Scientist: This site on a bacterial DUF4352 domain-containing protein mixes exposed phenylalanines and leucines with hydroxyls, carboxylates and backbone groups. How does a 75-residue minibinder cover the greasy parts without stranding the polar ones away from water?

Target: MLHVKLPTALALSLALAGTLALSACDDDNAPEPQQEEASTPTDGDTAGAPTADCPATSVAATTPGGATLTLEHAAAVSLEGGAAYTVYLSDFAIDAASLSMFSTPSVPETGTLFTVSVTIFNAQGELPVLEAGQVVEADRPFGELTFIVTTNEGATFDGNSAGQQGTVTLTAVGDPVCGTVEYSDNVRSLSGSFLAPTRSF

Starting binder: SLYFLNRRAFRAYYGNLYFNIYILFSRIPDKKFREQAKEKLERLRDIIENDGSSEEAEEVLKELEELYKEYEASQ

Predicted starting complex, target first:
């Protein structure tokens, strides 16, 4: 069990995504369930072919910089066999196999990247396995499943979440992860569907 | 090389990575890897809290990534 206290500065940062409260520090107690995901790779599945439940990525967006565009590329990372997803939506191609949990994709100088992170915002260390049909709301109390949206315009990062509202609905989970997004805050918006080839960690 | 308008944007970016990586390592059964990750995550937290630089944060993120690759190779 990690005994890392959430920093005060980090708590300020996370106020953009909701209220933060630190859990009481636990001793080295490993109550985390051992999840061995028995993934059966789909042989011959070139992954990402659109279907009725998983249409090709098309997300109408407005950016903090004032641009309006359609995001036609998606890729994702997931934790522990689909427990949490970080979905990248962009106007440039992303190779899912190259994705990392430790960095975001490189953004070309003229490129736009939206990051949609679906997570529980606390330090409990265990996430629910997400399922098809699940609806996640942006404006959830600390400790509940929520999602957070950030934007890169070239190298410029914007993590504002003032006035956030909306939903992400997952229509397929695993690889790919598919869904719809309806989101806005004071500086950005997203509306549409995504099909994101997924790398698991 | 990311550009951050202010310190709050810097903290939002690296704080989100910190939080996800904390959860990633917290699920690993091997206590040795969890303890090694804890040391690095504390350094990352300190960089975030104490007016550190992107370069310092990226160095720690690279160390965490290499630690995770070592864990994967040991499975």
């Amino acid at each position: 069990m990690l005994h890392v206290k959430l920093p005060t500065a980090l708590a300020l940062s996370l106020a953009l995504a909701g209220t933060l409260a630190l859990s009481a520090c636990d001793d080295d107690n490993a109550p985390e369930p051992q999840q061995e995901e028995a993934s059966t790779p789909t042989d011959g599945d070139t992954a990402g072919a659109p279907t009725a439940d998983c249409p090709a990525t098309s997300v109408a967006a407005t950016t903090p910089g004032g641009a309006t565009l359609t995001l036609e590329h998606a890729a994702a990372v997931s934790l522990e066999g689909g427990a949490a997803y970080t979905v990248y939506l962009s106007d440039f191609a992303i190779d899912a196999a190259s994705l990392s949990m430790f960095s975001t994709p490189s953004v070309p100088e003229t490129g736009t990247l939206f990051t949609v992170s679906v997570t529980i915002f606390n330090a409990q260390g265990e996430l629910p396995v997400l399922e098809a049909g699940q609806v996640v709301e942006a404006d959830r109390p600390f400790g509940e499943l929520t999602f957070i949206v950030t934007t890169n315009e070239g190298a410029t990062f914007d993590g504002n979440s003032a006035g956030q509202q909306g939903t992400v609905t997952l229509t397929a989970v695993g690889d790919p992860v598919c869904g719809t997004v309806e989101y806005s805050d004071n500086v950005r918006s997203l509306s549409g569907s995504f099909l994101a080839p997924t790398r698991s960690f | 090389s990311l550009y951050f308008l202010n310190r709050r944007a810097f903290r939002a970016y690296y704080g989100n990575l910190y939080f996800n990586i904390y959860i990633l390592f917290s699920r690993i059964p091997d206590k040795k890897f969890r303890e090694q990750a804890k040391e690095k995550l504390e350094r990352l937290r300190d960089i975030i809290e104490n007016d550190g630089s992107s370069e310092e944060a990226e160095e720690v993120l690279k160390e965490l990534e290499e630690l995770y690759k070592e864990y994967e190779a040991s499975q």

Colleague: We can compare binder mutants, each built on the running best. All structures and binding effects here come from computational prediction rather than measurement.

Scientist: Take Leu17Glu, in the binder's first helix. The leucine rests against target Ser103.

Colleague: Predicted binding is sharply reduced, and the mutant has no reliable placement on the target. Partly burying a carboxylate probably costs too much hydration.

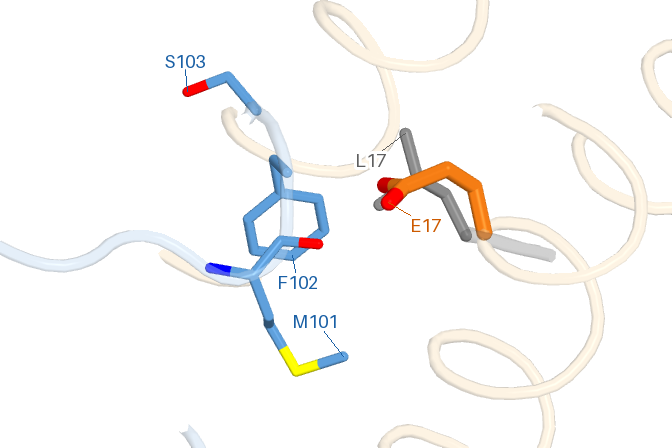
Leu17Glu beside target Met101, Phe102 and Ser103, with the old side chain gray, the new one orange and target residues blue. Dashes in these pictures mark polar contacts in a single prediction; some don't hold up in repeat predictions, and the text doesn't count them.

Scientist: What about Phe4Asn, Arg45Phe and Glu49Lys together? Phe4, in the N-terminal loop, touches target Phe157. In the second helix, Arg45 meets target Pro7, while Glu49 grazes target Thr8 and Ala9.

Colleague: They are predicted to destabilize the complex severely, leaving its geometry uncertain. Losing the aromatic contact with Phe157 is a plausible cause, but the substitutions can't be separated.

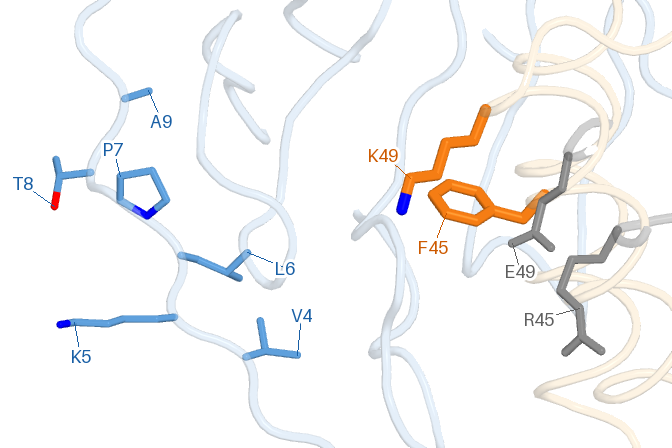
Arg45Phe and Glu49Lys near target Pro7, Thr8 and Ala9.

Scientist: And Gly15Val, Phe19Ile and Ile28His? In the first helix, Gly15 brushes target Leu10, and Phe19 contacts target Leu6 and Phe121. Ile28, in a loop, has no regular partner.

Colleague: This is a far poorer predicted binder. Ile19 retains only Phe121, and Val15 and His28 make no lasting contact. The binder shifts, and its Glu65 loses a hydrogen bond to target Ser100. A smaller, branched residue at 19 may cover the surface less well.

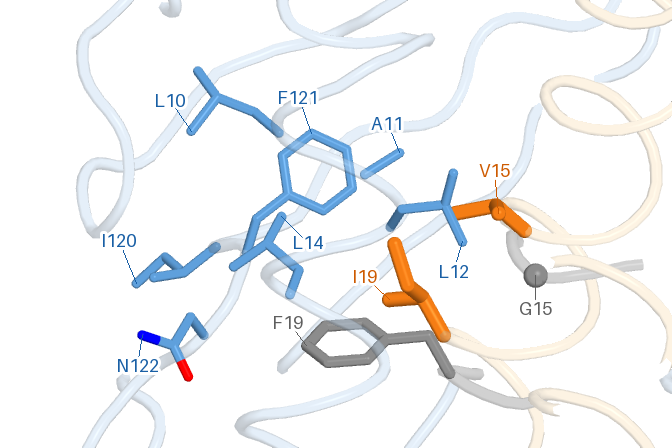
Phe19Ile and Gly15Val near target Leu10 and Phe121.

Scientist: Consider Ile21Ser, Leu24Phe and Leu64Asn. Ile21 and the third helix's Leu64 both touch target Phe102. Leu24 lies among target Leu79, Met101, Phe102 and Phe201.

Colleague: Predicted binding is reduced. Ser21 hardly reaches Phe102, Asn64 still touches it, and Phe24 keeps only Met101 and Phe201. The binder repositions and gains contacts elsewhere, but loses the bond to Ser100. A thinner, more polar covering for Phe102 probably contributes.

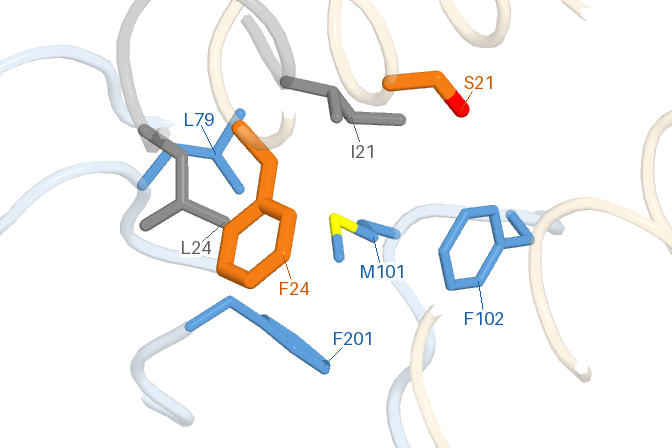
Leu24Phe and Ile21Ser with target Leu79, Met101, Phe102 and Phe201.

Scientist: How about Tyr3Trp, Leu61His and Leu64Met? Tyr3 touches target Thr156 and forms backbone-to-backbone hydrogen bonds with target Ala155 and Phe157. Leu64 contacts Phe102, and Leu61 skims it.

Colleague: The combination is predicted to be highly damaging, with no trustworthy bound arrangement. Tryptophan has the same backbone groups, so I suspect side-chain bulk or disturbed packing near Phe102.

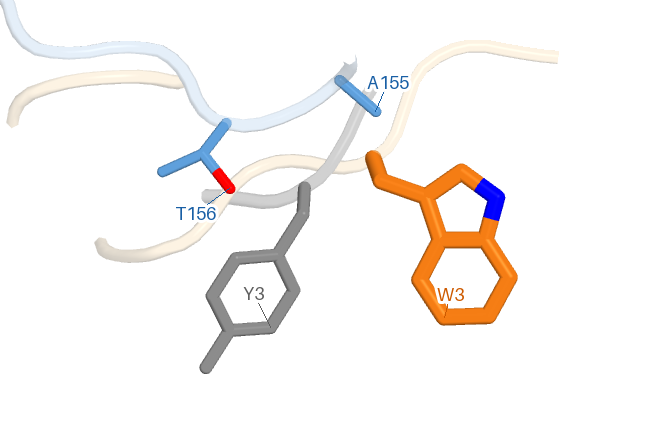
Tyr3Trp, overlaid on the earlier design's pose, beside target Ala155 and Thr156.

Scientist: Suppose we take Tyr18Phe, Arg45Glu and Leu64Tyr. Tyr18 lies against target Pro7 and Leu10, Arg45 against Pro7, and Leu64 against Phe102.

Colleague: Predicted binding is greatly reduced. Phe18 and Glu45 disengage, while Tyr64 stays on Phe102. Binder Asn20 gains a hydrogen bond to target Met101's backbone, but binder Leu24 leaves Leu79 and Phe201, and binder Phe25 leaves Phe102. The larger residue at 64 may push this cluster apart, though it isn't tested alone.

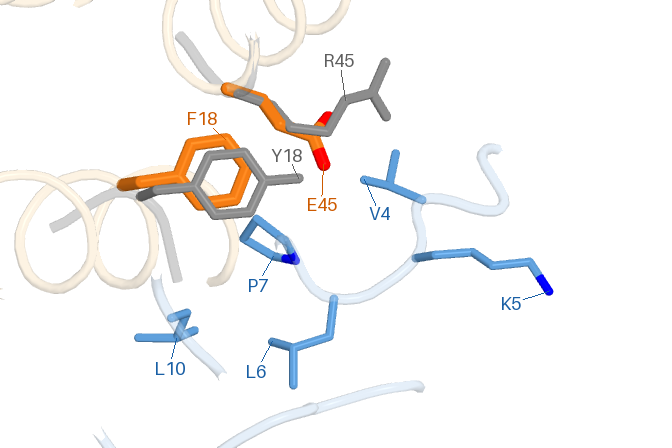
Arg45Glu and Tyr18Phe near target Pro7 and Leu10.

Scientist: What does Ile23Leu do? That first-helix isoleucine touches target Leu79 and Leu127.

Colleague: It is predicted to stabilize the complex, and becomes the running best. Leu23 has the same partners in an adjusted pose, so the contacts alone don't explain the gain. Leucine branches farther from the backbone and generally suits helices better, which may help.

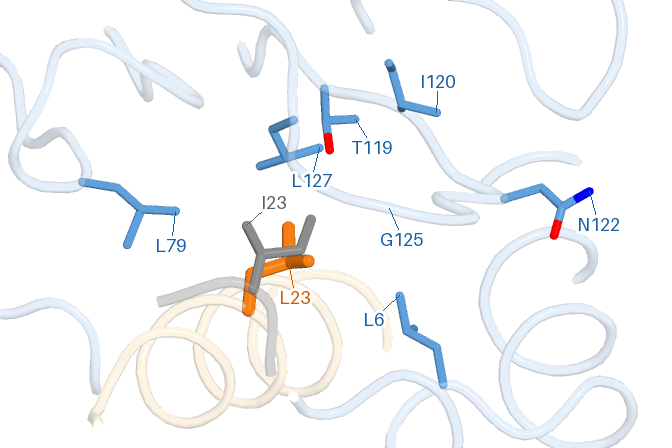
Ile23Leu with target Leu79, Thr119 and Leu127.

Scientist: With Leu23 in place, consider Tyr18Pro, Arg45Val and Glu65Ala. Tyr18 and Arg45 now lack stable target contacts, and Glu65 leans on Phe102.

Colleague: That gives a much poorer predicted binder, with no dependable docking position. Proline lacks the amide hydrogen a helix needs, so it could distort the main binding helix even from a noncontacting position. The other substitutions may contribute.

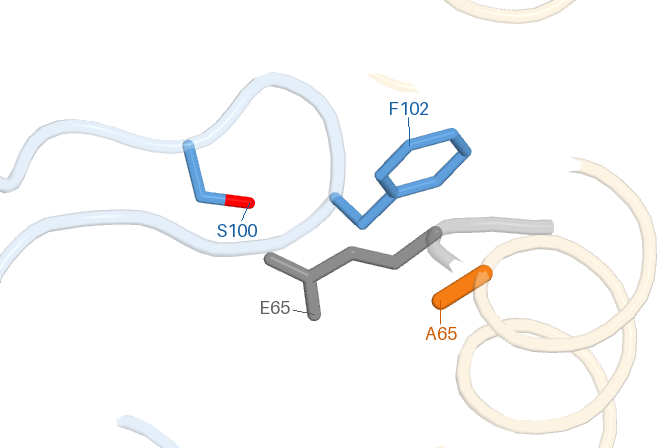
Glu65Ala beside target Ser100 and Phe102.

Scientist: And Arg11Leu, Arg45Val and Tyr68Val? Neither arginine consistently touches the target. Tyr68, in the third helix, meets target Phe102 and Phe201.

Colleague: These are predicted to destabilize the complex strongly, and its arrangement is unclear. Valine probably can't span both rings as tyrosine does. But Arg45Val appears in the previous mutant too, so it remains a suspect.

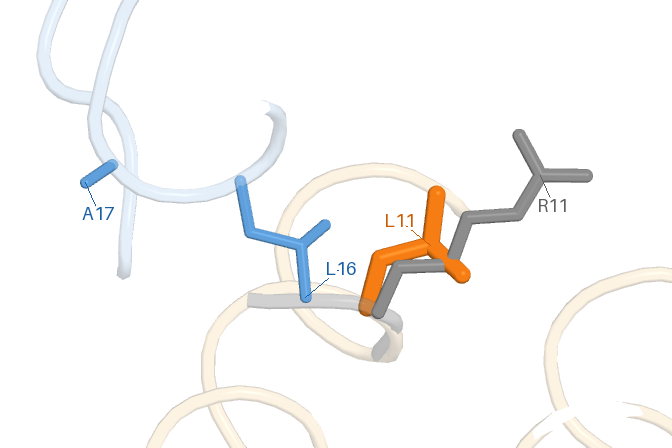
Arg11Leu near target Leu16 and Ala17.

Scientist: What about Tyr13Leu alone? The tyrosine, in the first helix, touches target Thr104 and Phe157 and hydrogen-bonds to the threonine.

Colleague: It is predicted to be damaging. Leu13 keeps Phe157 but loses Thr104 as the binder shifts. This spot appears to suit a ring with a hydroxyl, serving a nonpolar and a polar neighbor at once.

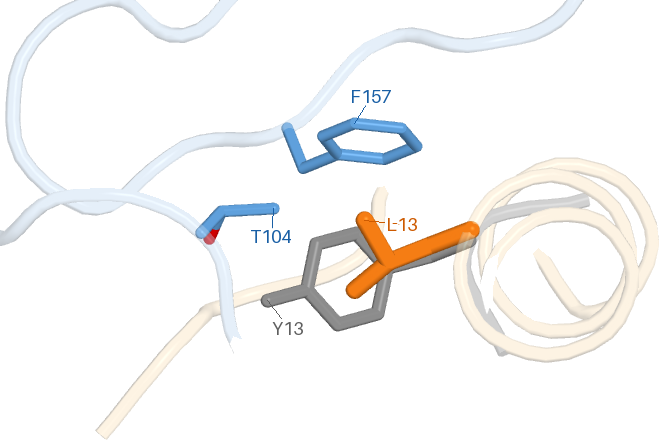
Tyr13Leu with target Thr104 and Phe157.

Scientist: Then Arg27Tyr, at the first helix's end? The arginine touches target Leu79 and hydrogen-bonds to target Glu80's backbone.

Colleague: Predicted binding is essentially unchanged, so the running best keeps arginine. After a shift, Tyr27 lies against Leu79 and Leu127. Added nonpolar contact may offset the lost hydrogen bond.

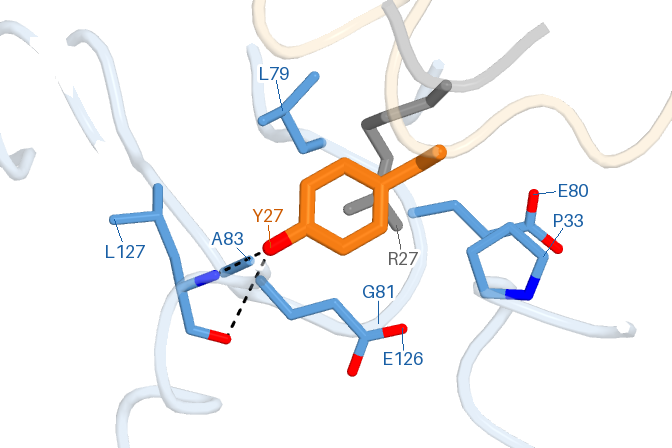
Arg27Tyr near target Leu79, Glu80 and Leu127.

Scientist: How does Leu17Gln fare? The leucine still sits against target Ser103.

Colleague: It makes a far poorer predicted binder. The pose moves, and Gln17 only grazes Phe102 and Ser103. Glutamine is neutral, so charge alone can't account for both results here. The position seems to need nonpolar bulk, despite facing a serine.

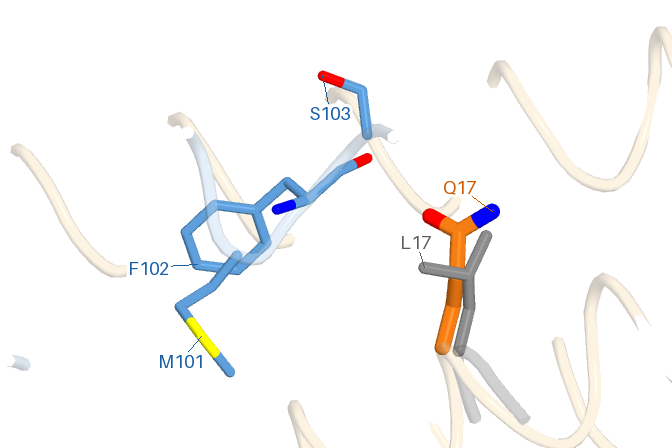
Leu17Gln beside target Met101, Phe102 and Ser103.

Scientist: Take Leu2Val, Arg11Gln and Arg27Gln. Leu2, in the N-terminal loop, touches target Ala155. Arg11 has no regular partner, and Arg27 meets Leu79 and Glu80's backbone.

Colleague: Predicted binding is improved, and all three join the running best. In the shifted complex, Val2 meets target Phe157, Gln11 touches target Leu12, and Gln27 hydrogen-bonds to target Phe201's backbone. Binder Lys38 also gains target Leu22. Shorter, neutral side chains may fit more closely than the arginines, but no substitution can claim the credit alone.

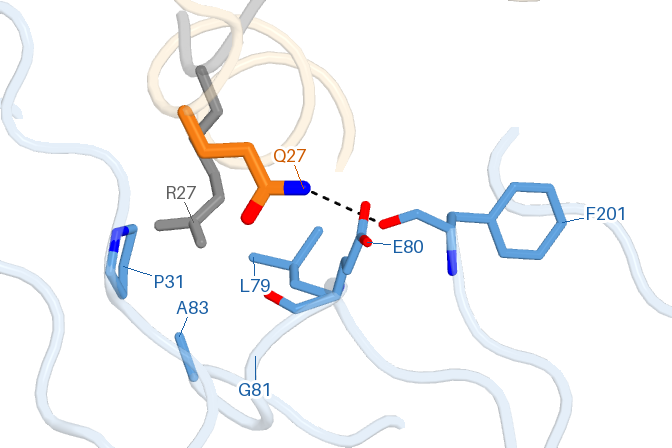
Arg27Gln near target Leu79, Glu80 and Phe201.

Scientist: From there, what about Glu42Asp? This second-helix glutamate just brushes target Leu20.

Colleague: It is predicted to be tolerated, without gain, and isn't kept. Asp42 makes no lasting contact, and a shift separates binder Lys38 from target Leu22. Both contacts seem to contribute little.

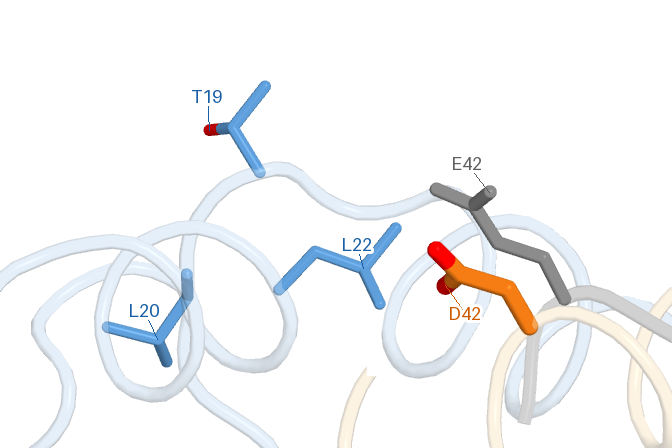
Glu42Asp near target Thr19, Leu20 and Leu22.

Scientist: And Tyr13Leu with Phe19Leu and Leu64Phe? Tyr13 engages Thr104 and Phe157, Phe19 now covers target Thr119, Ile120 and Phe121, and Leu64 touches Phe102.

Colleague: Predicted binding is heavily reduced. Leu13 retains only Phe157 and Leu19 only Phe121, while Phe64 stays on Phe102. As the binder moves, its Ala9 replaces Val2 against Phe157. Tyr13Leu alone costs less, though in an earlier background, so the other substitutions probably add to the loss.

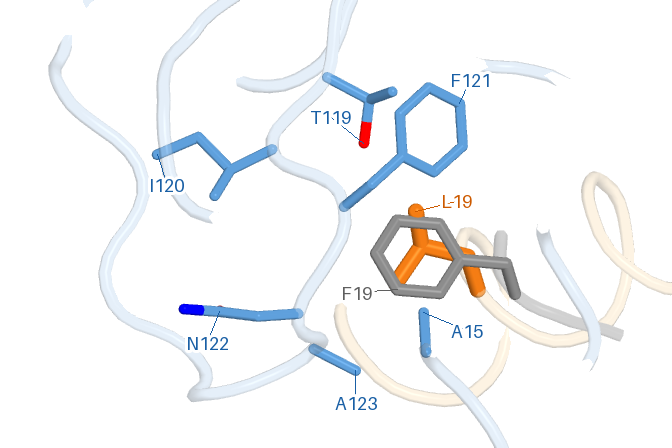
Phe19Leu with target Thr119, Ile120 and Phe121.

Scientist: What happens with Lys38Arg? The lysine, in the second helix, rests on target Leu22.

Colleague: Predicted binding stays about level, and lysine remains. Arg38 touches the same leucine despite a shift. Either side chain presumably offers its hydrocarbon stem while leaving the charge in water.

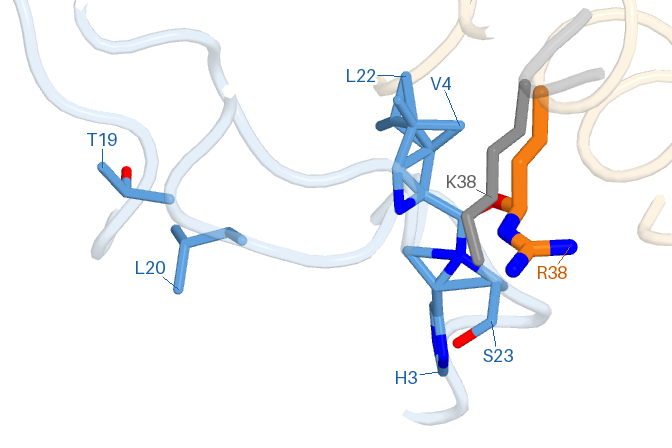
Lys38Arg near target Leu20, Leu22 and Ser23.

Scientist: And Lys31Leu, in that same helix? Lys31 forms a salt bridge with target Asp26.

Colleague: This too is predicted to be tolerated, and isn't carried forward. Leu31 has no stable partner. Binder Phe19 gains target Leu16, while Lys38 loses target Leu22. The salt bridge may be worth little because water competes for both charges.

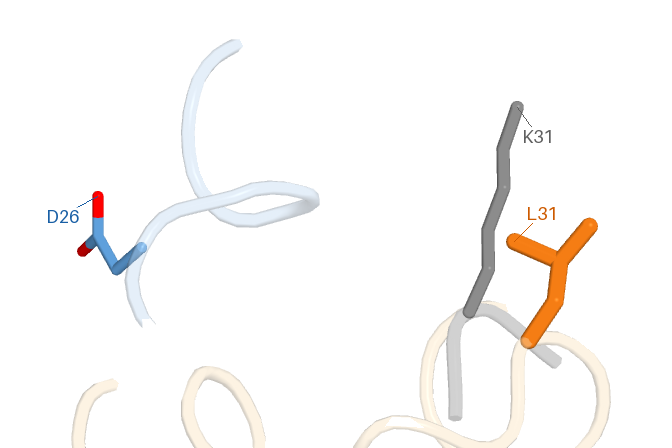
Lys31Leu beside target Asp26.

Scientist: Consider Ile21Val, Leu23Ala and Glu42Asp. Ile21 touches Phe102, Leu23 meets Leu79 and Leu127, and Glu42 skims target Leu20.

Colleague: Predicted binding is roughly unchanged, so the running best stands. The pose shifts, Val21 keeps Phe102, Ala23 only brushes its leucine partners, and Asp42 disengages. Bulk at 23 therefore seems dispensable here. Alanine, like leucine, favors helices, which might explain that tolerance.

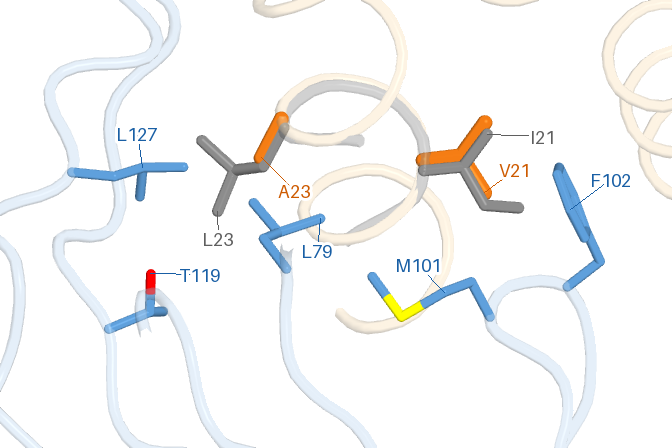
Leu23Ala and Ile21Val with target Leu79, Phe102 and Leu127.

Scientist: Which design comes out best overall?

Colleague: The one carrying Leu2Val, Arg11Gln, Ile23Leu and Arg27Gln. It is a better predicted binder than the start, with a confidently modelled interface.

Final binder: SVYFLNRRAFQAYYGNLYFNIYLLFSQIPDKKFREQAKEKLERLRDIIENDGSSEEAEEVLKELEELYKEYEASQ

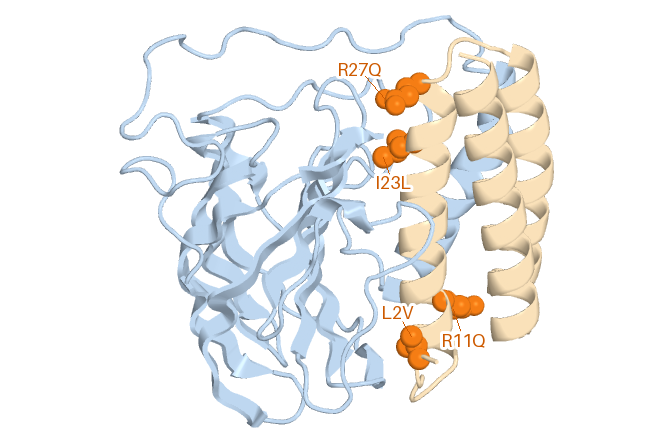
The whole final complex, with the target pale blue, the binder pale orange and side chains that differ from the start as orange spheres.

Scientist: So what does this target want?

Colleague: The predictions favor a nonpolar covering for target Phe102, supplied by binder Ile21, Leu24, Phe25, Leu64 and Tyr68, with Leu24 and Tyr68 also reaching target Phe201. The binder's N-terminal loop pairs with the backbone of target Ala155 and Phe157, and its Phe19 covers target Thr119 to Phe121. In the final model, binder Tyr18 also hydrogen-bonds to target Thr19 and Leu16's backbone.

The clearest single-substitution evidence favors leucine at binder position 17, tyrosine at 13, and leucine over isoleucine at 23. Positions 27, 31, 38 and 42 appear more permissive. The predictions argue against polar side chains at 17 and against giving up Tyr13's bond to target Thr104. Less certainly, since these come from combined substitutions, they discourage proline in the binding helix, smaller residues at 19 or 68, and replacing Leu64.